The starting design is a 112-residue nanobody aimed at an archaeal PRC-barrel domain-containing protein, whose sequence here may cover just one domain. All structures and binding changes described below are a computational model's predictions rather than experimental observations.

Target sequence: MSAVNPTVFHMLERLVGKRVLAVINRDFGYEGLLAVVSHEPPGVWLTESEAVILRSTVVSPIPQIVNREPKGDIFLHLDAIQRLESVSEGKPSARR

Starting nanobody: EVQLVESGGGLVQAGGSLRLSCVASGIIVEEEPLAWYRQPPGNERDWVATIFQEYTSYADSVKGRFTVSRDNAKNTLYLQMNSLEPEDTATYYCWDMRKRIWGQGTLVTVSS

Folding the sequences together gives this model.
């Protein structure tokens, strides 16, 4: 996420109160509750967070989490985040 | 038991100011991610502002007009609302994001 684009802040602010995945790099991210979107310094506070190990597929940008470690409250500077997305989608269905 | 009690709502003319209070028990306001939400008549609750640690965040519609703050000694969250507009008319709620506890709300009516 880029601090330069005001549309990014608008999108982040709509996610306040929701669980998000903040992707740091190909292999690593944090999942947590988005509590604060800070403009100065540009970043986000996550609560109830977990450090996560990620696997991506060539055909799907949806990350696959293969390991989790609880980290509690963490501030992530936007410069450290490649992308940030809502976690509520893609919940496995027991049917079909 | 966690309890949040809002107060300070009322009727105010456009351009006016109000300060809302949210007195908390069962949590330590300094330690919690706390937010203000508002529900305009006939609409869903919209996020207004959050405070956590030393950081604050505001919805675009209220930036520059509203200020969230807290008084740790009184265990109270505040929302200072300036330059009020009729579109700010709503019931305002205090929310503990970690505990997922709402207050009962306080009504703010802004007349034109």
């Amino acid at each position: 996420m880029s601090a330069v684009n005001p549309t990014v802040f608008h999108m982040l602010e709509r996610l306040v109160g929701k669980r998000v995945l903040a992707v740091i790099n190909r292999d690593f991210g944090y999942e947590g509750l988005l509590a604060v979107v800070s403009h100065e310094p540009p970043g986000v506070w996550l609560t109830e967070s977990e450090a996560v190990i990620l696997r991506s597929t060539v055909v799907s940008p949806i990350p696959q989490i293969v390991n989790r470690e609880p980290k509690g409250d963490i501030f992530l500077h936007l410069d450290a985040i490649q992308r940030l997305e809502s976690v509520s989608e893609g919940k496995p269905s027991a049917r079909r | 038991e966690v309890q949040l009690v809002e107060s300070g709502g009322g009727l105010v003319q456009a351009g006016g100011s109000l300060r809302l209070s949210c007195v908390a028990s069962g949590i330590i306001v300094e330690e919690e991610p706390l937010a203000w939400y508002r529900q305009p008549p006939g609409n869903e609750r919209d996020w207004v502002a959050t405070i956590f640690q030393e950081y604050t965040s505001y919805a675009d519609s209220v930036k520059g007009r509203f200020t969230v703050s807290r008084d740790n000694a009184k265990n109270t969250l505040y929302l200072q609302m300036n330059s009020l507009e009729p579109e700010d008319t709503a019931t305002y709620y205090c929310w503990d994001m970690r505990k997922r506890i709402w207050g009962q709300g306080t009504l703010v009516t802004v007349s034109s």

Residues are numbered sequentially along each chain, not by an antibody scheme. The nanobody lies across the target's strands. In CDR2, Thr50 hydrogen-bonds to the backbone of target Ala35 and touches Val36. Binder Phe52 rests against target Trp45, Thr47 and Asp73, with Gln53 also on Trp45 and Tyr55 on Ser38, Pro41 and Trp45. Pro33 of CDR1 meets target Thr47.

From CDR3, Met97 contacts target Val16 and Ala35, while Arg98 and Arg100 form salt bridges with target Asp73 and Glu48, respectively. The framework reaches a target helix and the adjoining loop: binder Trp47 touches Glu13 and Val16, Lys63 pairs with Glu13, and Asp60 hydrogen-bonds to His10 while sitting near the like-charged Glu13.

## Positions 56 and 57

What does T56V+S57A do in CDR2? This mutant is predicted to bind worse than the starting design. Binder Thr56 and Ser57 only graze target Val36 and Val37, yet with both hydroxyl groups removed, the model cannot place the nanobody reliably. Such light contacts do not explain the result, and neither replacement can be singled out.

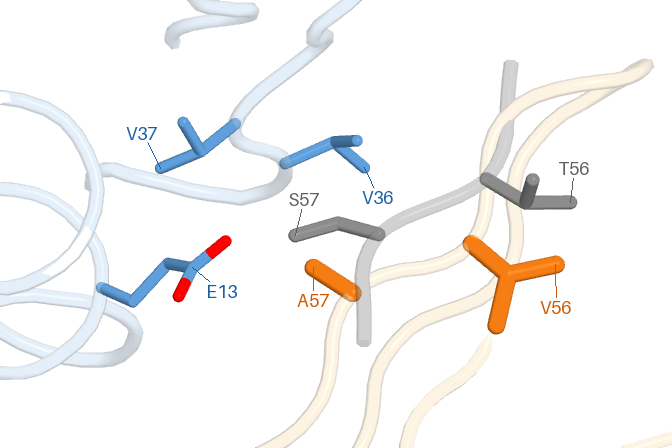
S57A+T56V near target Glu13, Val36 and Val37, with old side chains in gray, new ones in orange and target residues in blue. Dashes in these pictures mark polar contacts in a single prediction; some don't hold up in repeat predictions, and the text doesn't count them.

## Positions 52 and 57

How does F52M+S57D fare? Its predicted binding is worse, and no dependable pose emerges. Flexible methionine may be a poor substitute for the flat Phe52 ring against target Trp45, Thr47 and Asp73. Aspartate at 57 also brings a charge near target Val36 and Val37, which have nothing to balance it.

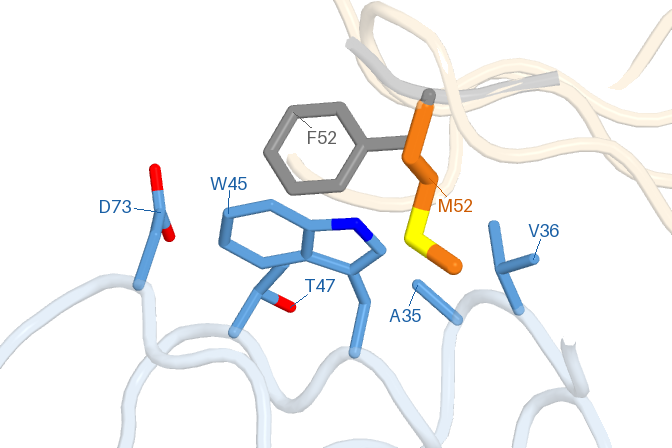
F52M, laid onto the earlier design's pose, with target Ala35, Val36, Trp45, Thr47 and Asp73.

## Positions 57 and 58

What about S57D+Y58R? The model expects worse binding and leaves the pose unresolved. Binder Tyr58 lies just within reach of target Glu13, so arginine could in principle offer a salt bridge. Any such benefit may be outweighed by losing the aromatic ring, or by placing Asp57 beside the target's valines.

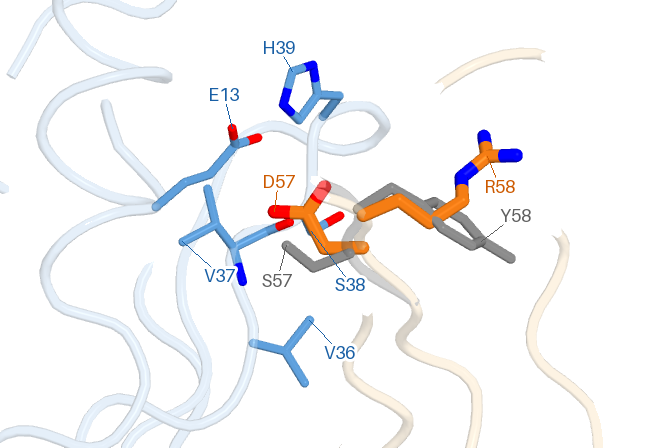
S57D+Y58R, laid onto the earlier design's pose, near target Glu13, Val36, Val37, Ser38 and His39.

## Positions 33 and 98

What happens when P33N+R98Y alters CDR1 and CDR3 together? The mutant is predicted to bind worse, with no convincing placement on the target. Binder Pro33 rests on target Thr47, and Arg98 lies against Glu48 while pairing with Asp73. Tyrosine cannot make that salt bridge, and asparagine lacks proline's rigidity, so either replacement could be responsible.

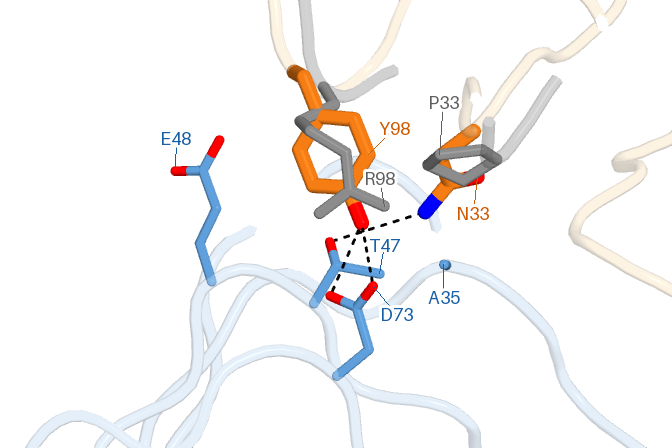
R98Y+P33N with target Ala35, Thr47, Glu48 and Asp73.

## Positions 52 and 56

Where does F52I+T56D lead? It leads to worse predicted binding and an uncertain pose. Isoleucine is hydrophobic, but its branched shape may not cover target Trp45 and Thr47 as Phe52 does. Meanwhile, aspartate puts a negative charge where binder Thr56 skims target Val36 and Val37.

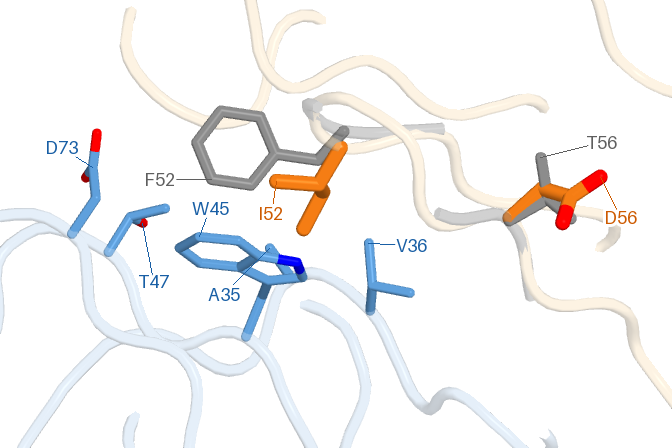
F52I+T56D, laid onto the earlier design's pose, with target Ala35, Val36, Trp45, Thr47 and Asp73.

## Two acids in CDR2

How does the nanobody respond to T56E+S57D? It is expected to bind worse, and the model settles on no clear arrangement. Two small, neutral side chains at the edge of target Val36 and Val37 become adjacent acids. They may repel each other or the target, which already carries several acidic residues around this site.

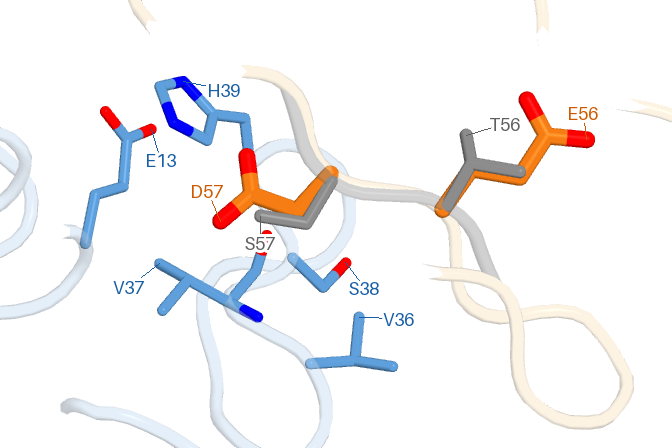
S57D+T56E, laid onto the earlier design's pose, near target Glu13, Val36, Val37, Ser38 and His39.

## Positions 52 and 55

What comes of F52I+Y55D? Predicted binding is worse, without a trustworthy pose to inspect. Both original rings lean on target Trp45, and binder Tyr55 also covers Ser38 and Pro41. Removing them together probably costs much of that packing, which a short, charged aspartate is ill suited to replace.

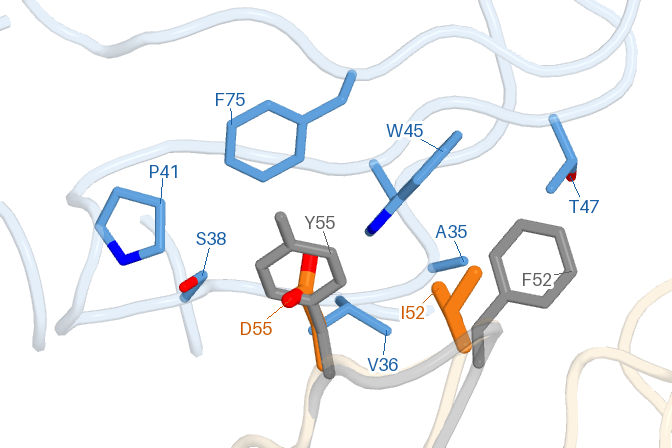
F52I+Y55D, laid onto the earlier design's pose, with target Ala35, Val36, Ser38, Pro41, Trp45, Thr47 and Phe75.

## Position 54

What is the effect of E54G in CDR2? This mutant is predicted to bind better and becomes the best design so far. Neither glutamate nor glycine makes lasting contact with the target, so the effect appears indirect. Binder Phe52 and Tyr55 both gain contact with target Val36, while Arg98 stops packing against Glu48 but keeps its salt bridge to Asp73.

Glycine allows backbone angles that other residues find costly, which may help the loop settle. Shedding a negative charge near an acidic surface could also contribute. All following mutants carry E54G.

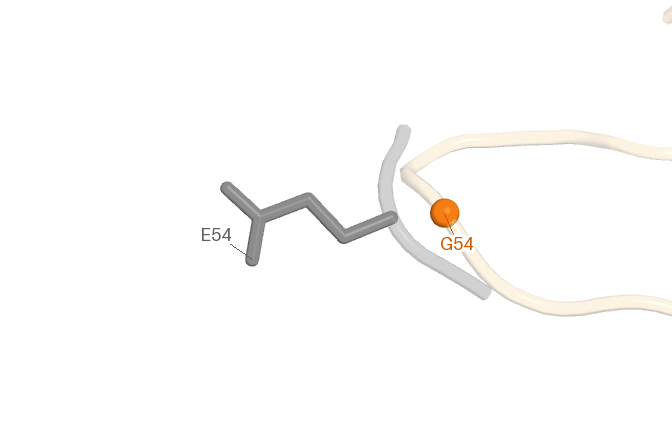
E54G, with no target residue close enough to be drawn.

## Isoleucine at 33

What does P33I bring to CDR1? It is predicted to bind worse than the best design so far. Ile33 keeps proline's contact with target Thr47 and adds Ala35, and binder Asp60 gains packing on target His10. However, CDR2 loses ground: Phe52 parts from target Asp73, Gln53 from Trp45, and Tyr55 from Pro41. The branched side chain seems to win its local contact at the neighboring loop's expense.

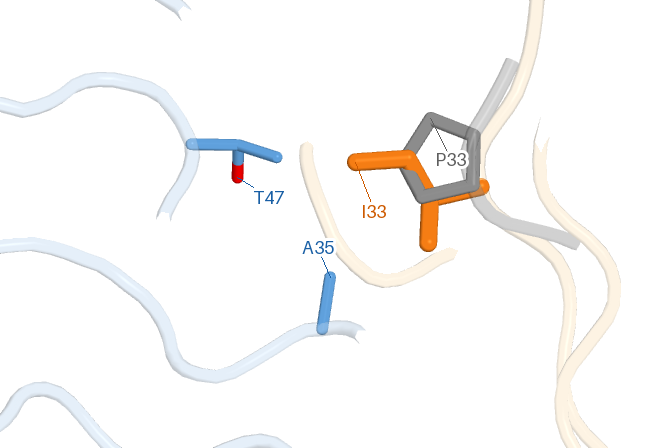
P33I with target Ala35 and Thr47.

## Positions 52 and 100

How do the conservative replacements F52Y+R100K turn out? The prediction is worse binding. Tyr52 keeps phenylalanine's contacts with target Trp45 and Asp73 and adds a hydrogen bond to Asp73, but gives up Val36 and Thr47. Binder Tyr55 also leaves Val36. Lys100 preserves the salt bridge to target Glu48, so the ring shifting to satisfy its hydroxyl is a plausible, though unisolated, cause.

New contacts between the framework and Lys91, Pro92 and Ala94 in the target's tail evidently do not compensate.

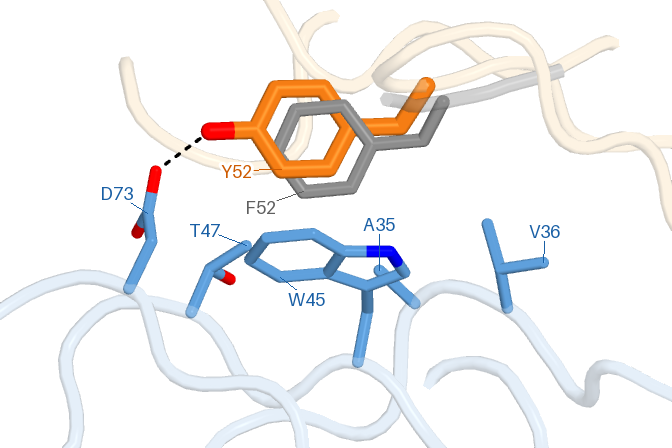
F52Y with target Ala35, Val36, Trp45, Thr47 and Asp73.

## Leucine at 98

What follows from R98L alone? The mutant is predicted to bind far worse, and the model loses track of where it sits. Leucine cannot reproduce the salt bridge from binder Arg98 to target Asp73, and it offers only hydrocarbon to an acidic patch. Because nothing else changes, the loss belongs to this position.

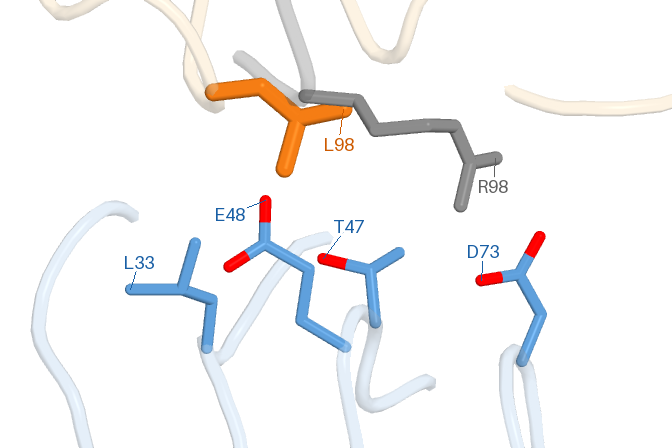
R98L with target Leu33, Thr47, Glu48 and Asp73.

## Positions 56 and 98

And T56Y+R98E? Computed binding is far worse, with no reliable pose. Glutamate reverses the charge facing target Asp73, presumably turning attraction into repulsion. Tyrosine adds bulk where binder Thr56 only brushes target Val36 and Val37, but its share of the outcome is unknown.

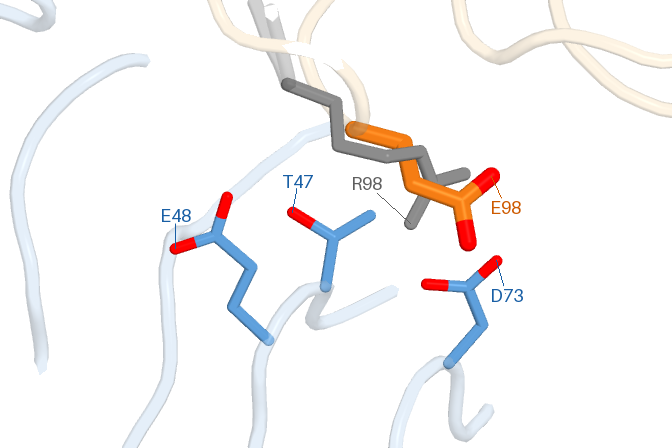
R98E with target Thr47, Glu48 and Asp73.

## Positions 52 and 55 with Gly54

What does F52L+Y55D do on either side of the glycine? The model predicts worse binding and cannot position the mutant with confidence. In the best design so far, both rings contact target Val36 and Trp45. Leucine lacks a flat aromatic face, and aspartate offers little packing surface while bringing a negative charge toward target Glu40. This echoes the F52I+Y55D result.

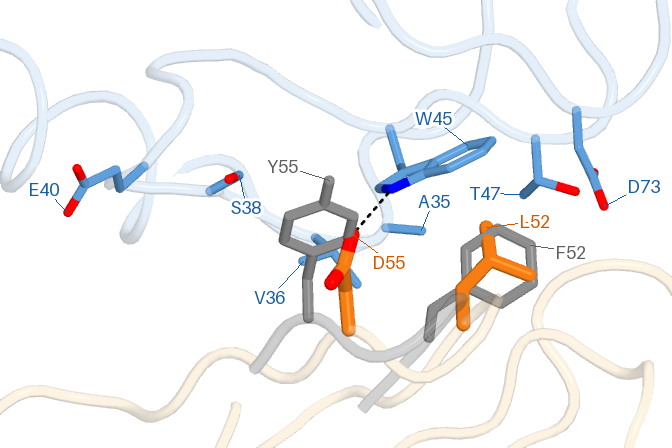
F52L+Y55D with target Ala35, Val36, Ser38, Glu40, Trp45, Thr47 and Asp73.

## Phenylalanine at 33

How does P33F compare? Predicted binding is essentially unchanged, and the replacement is not kept. Where proline touches only target Thr47, Phe33 also reaches Ala35, Val36, Trp45 and Asp73. Binder Thr50, Ser57 and Asp60 gain packing on target Val36, Val37 and His10, respectively. But binder Phe52 loses Val36, Thr47 and Asp73, suggesting that one ring largely takes over the other's place.

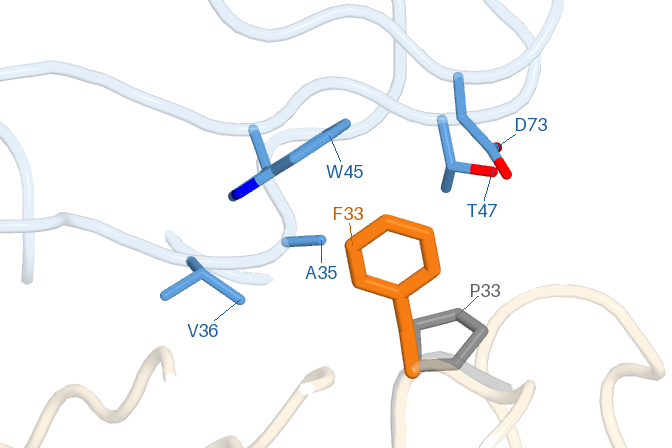
P33F with target Ala35, Val36, Trp45, Thr47 and Asp73.

## Positions 55 and 56

What is the outcome of Y55H+T56V? This mutant is predicted to bind better, making it the best design so far, and both replacements carry forward. His55 retains tyrosine's contacts with target Val36 and Ser38, drops Pro41 and Trp45, and adds a hydrogen bond to Ser38. Val56, like threonine, only skims target Val36 and Val37. Elsewhere, binder Trp47 leaves target Glu13 and Phe52 leaves Asp73.

A compact ring that can both pack and hydrogen-bond may suit the small, polar Ser38. Still, neither replacement is tested alone, and T56V also appears in the first mutant, where predicted binding is worse.

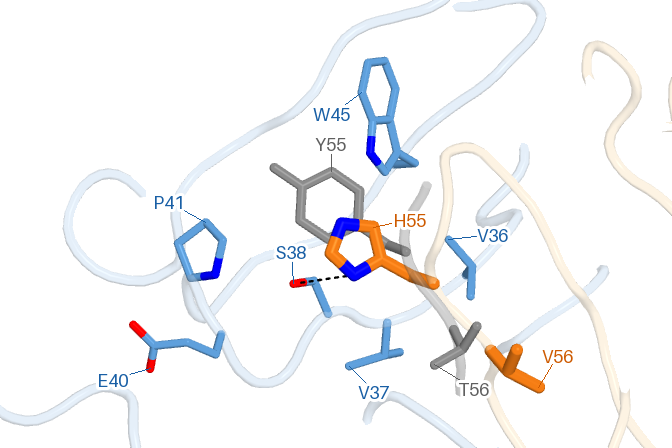
Y55H+T56V with target Val36, Val37, Ser38, Glu40, Pro41 and Trp45.

## Serine at 98

What does R98S do to the updated design? It is expected to bind far worse, and its pose is undetermined. Serine is polar, but short and uncharged, so it cannot replace the salt bridge to target Asp73. Taken with R98L, this suggests that the position needs arginine's charge and reach.

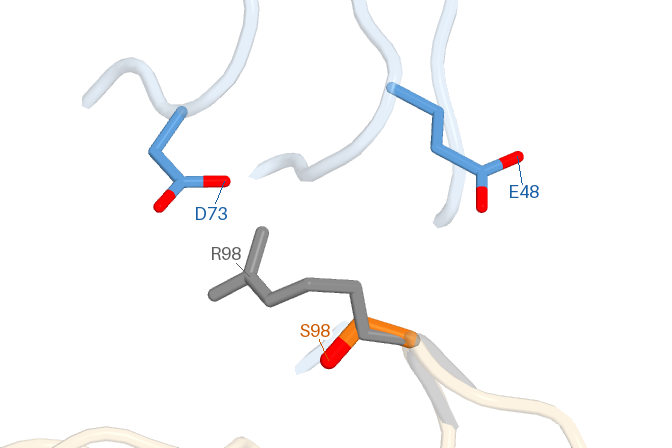
R98S, laid onto the earlier design's pose, with target Glu48 and Asp73.

## Positions 50 and 100

How does T50N+R100K perform? It is predicted to bind better, and both replacements are kept. In the preceding best design, binder Thr50 has only faint contact with target Val16, Ala35 and Val36. Asn50 rests against Val16 and hydrogen-bonds to the Ala35 backbone, recovering a link that threonine makes in the starting design. Binder Phe52 regains target Asp73, and Met97 picks up Gly17.

Lys100 maintains arginine's salt bridge to target Glu48. Asparagine's amide, well suited to bonding with a strand backbone, is the likelier contributor, although the two replacements are not separated.

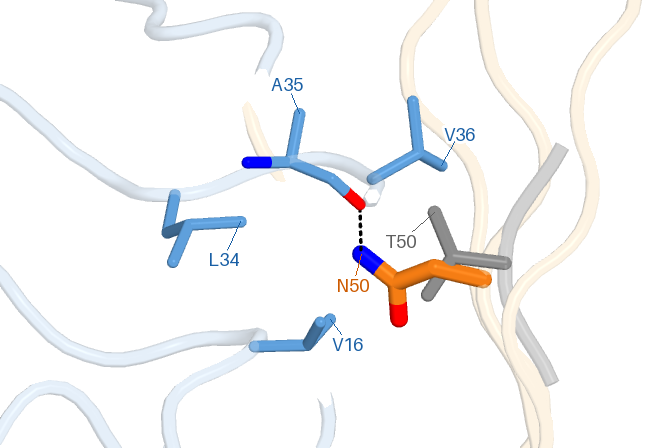
T50N with target Val16, Leu34, Ala35 and Val36.

## What this target wants

The best design overall carries T50N+E54G+Y55H+T56V+R100K. It is predicted to bind far better than the starting nanobody, though confidence in its modelled interface is only moderate.

Final nanobody: EVQLVESGGGLVQAGGSLRLSCVASGIIVEEEPLAWYRQPPGNERDWVANIFQGHVSYADSVKGRFTVSRDNAKNTLYLQMNSLEPEDTATYYCWDMRKKIWGQGTLVTVSS

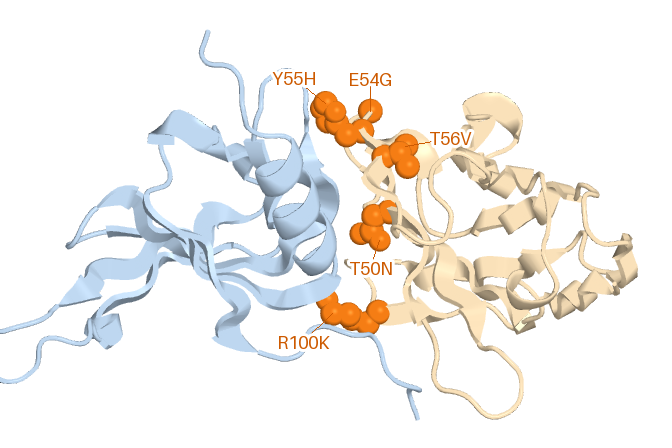
The whole final complex, with the target in pale blue, the binder in pale orange and side chains that differ from the start as orange spheres.

The predictions favor positive charges facing the target's acids. The clearest case is binder Arg98 with target Asp73, since every mutant that replaces it fares worse. Either arginine or lysine at binder position 100 pairs with target Glu48, and framework Lys63 stays paired with target Glu13.

Across the target's strands, they favor phenylalanine at binder position 52, covering Ala35, Val36, Trp45 and Thr47, with compact Pro33 alongside and flexible Gly54 in the loop. Binder Trp47 and Met97 supply further nonpolar packing, on target Val16 and on Gly17, Leu33 and Ala35, respectively. The favored polar residues are neutral: Asn50 by the target's Ala35 backbone, His55 by Ser38, and Ser57, which hydrogen-bonds to the Val37 backbone in the final model.

The predictions argue against removing the charge at binder position 98, and against extra bulk at 33, which displaces CDR2 contacts for no net gain. They also discourage acids at 55 through 57 and replacing Phe52, though those changes are only tested in pairs.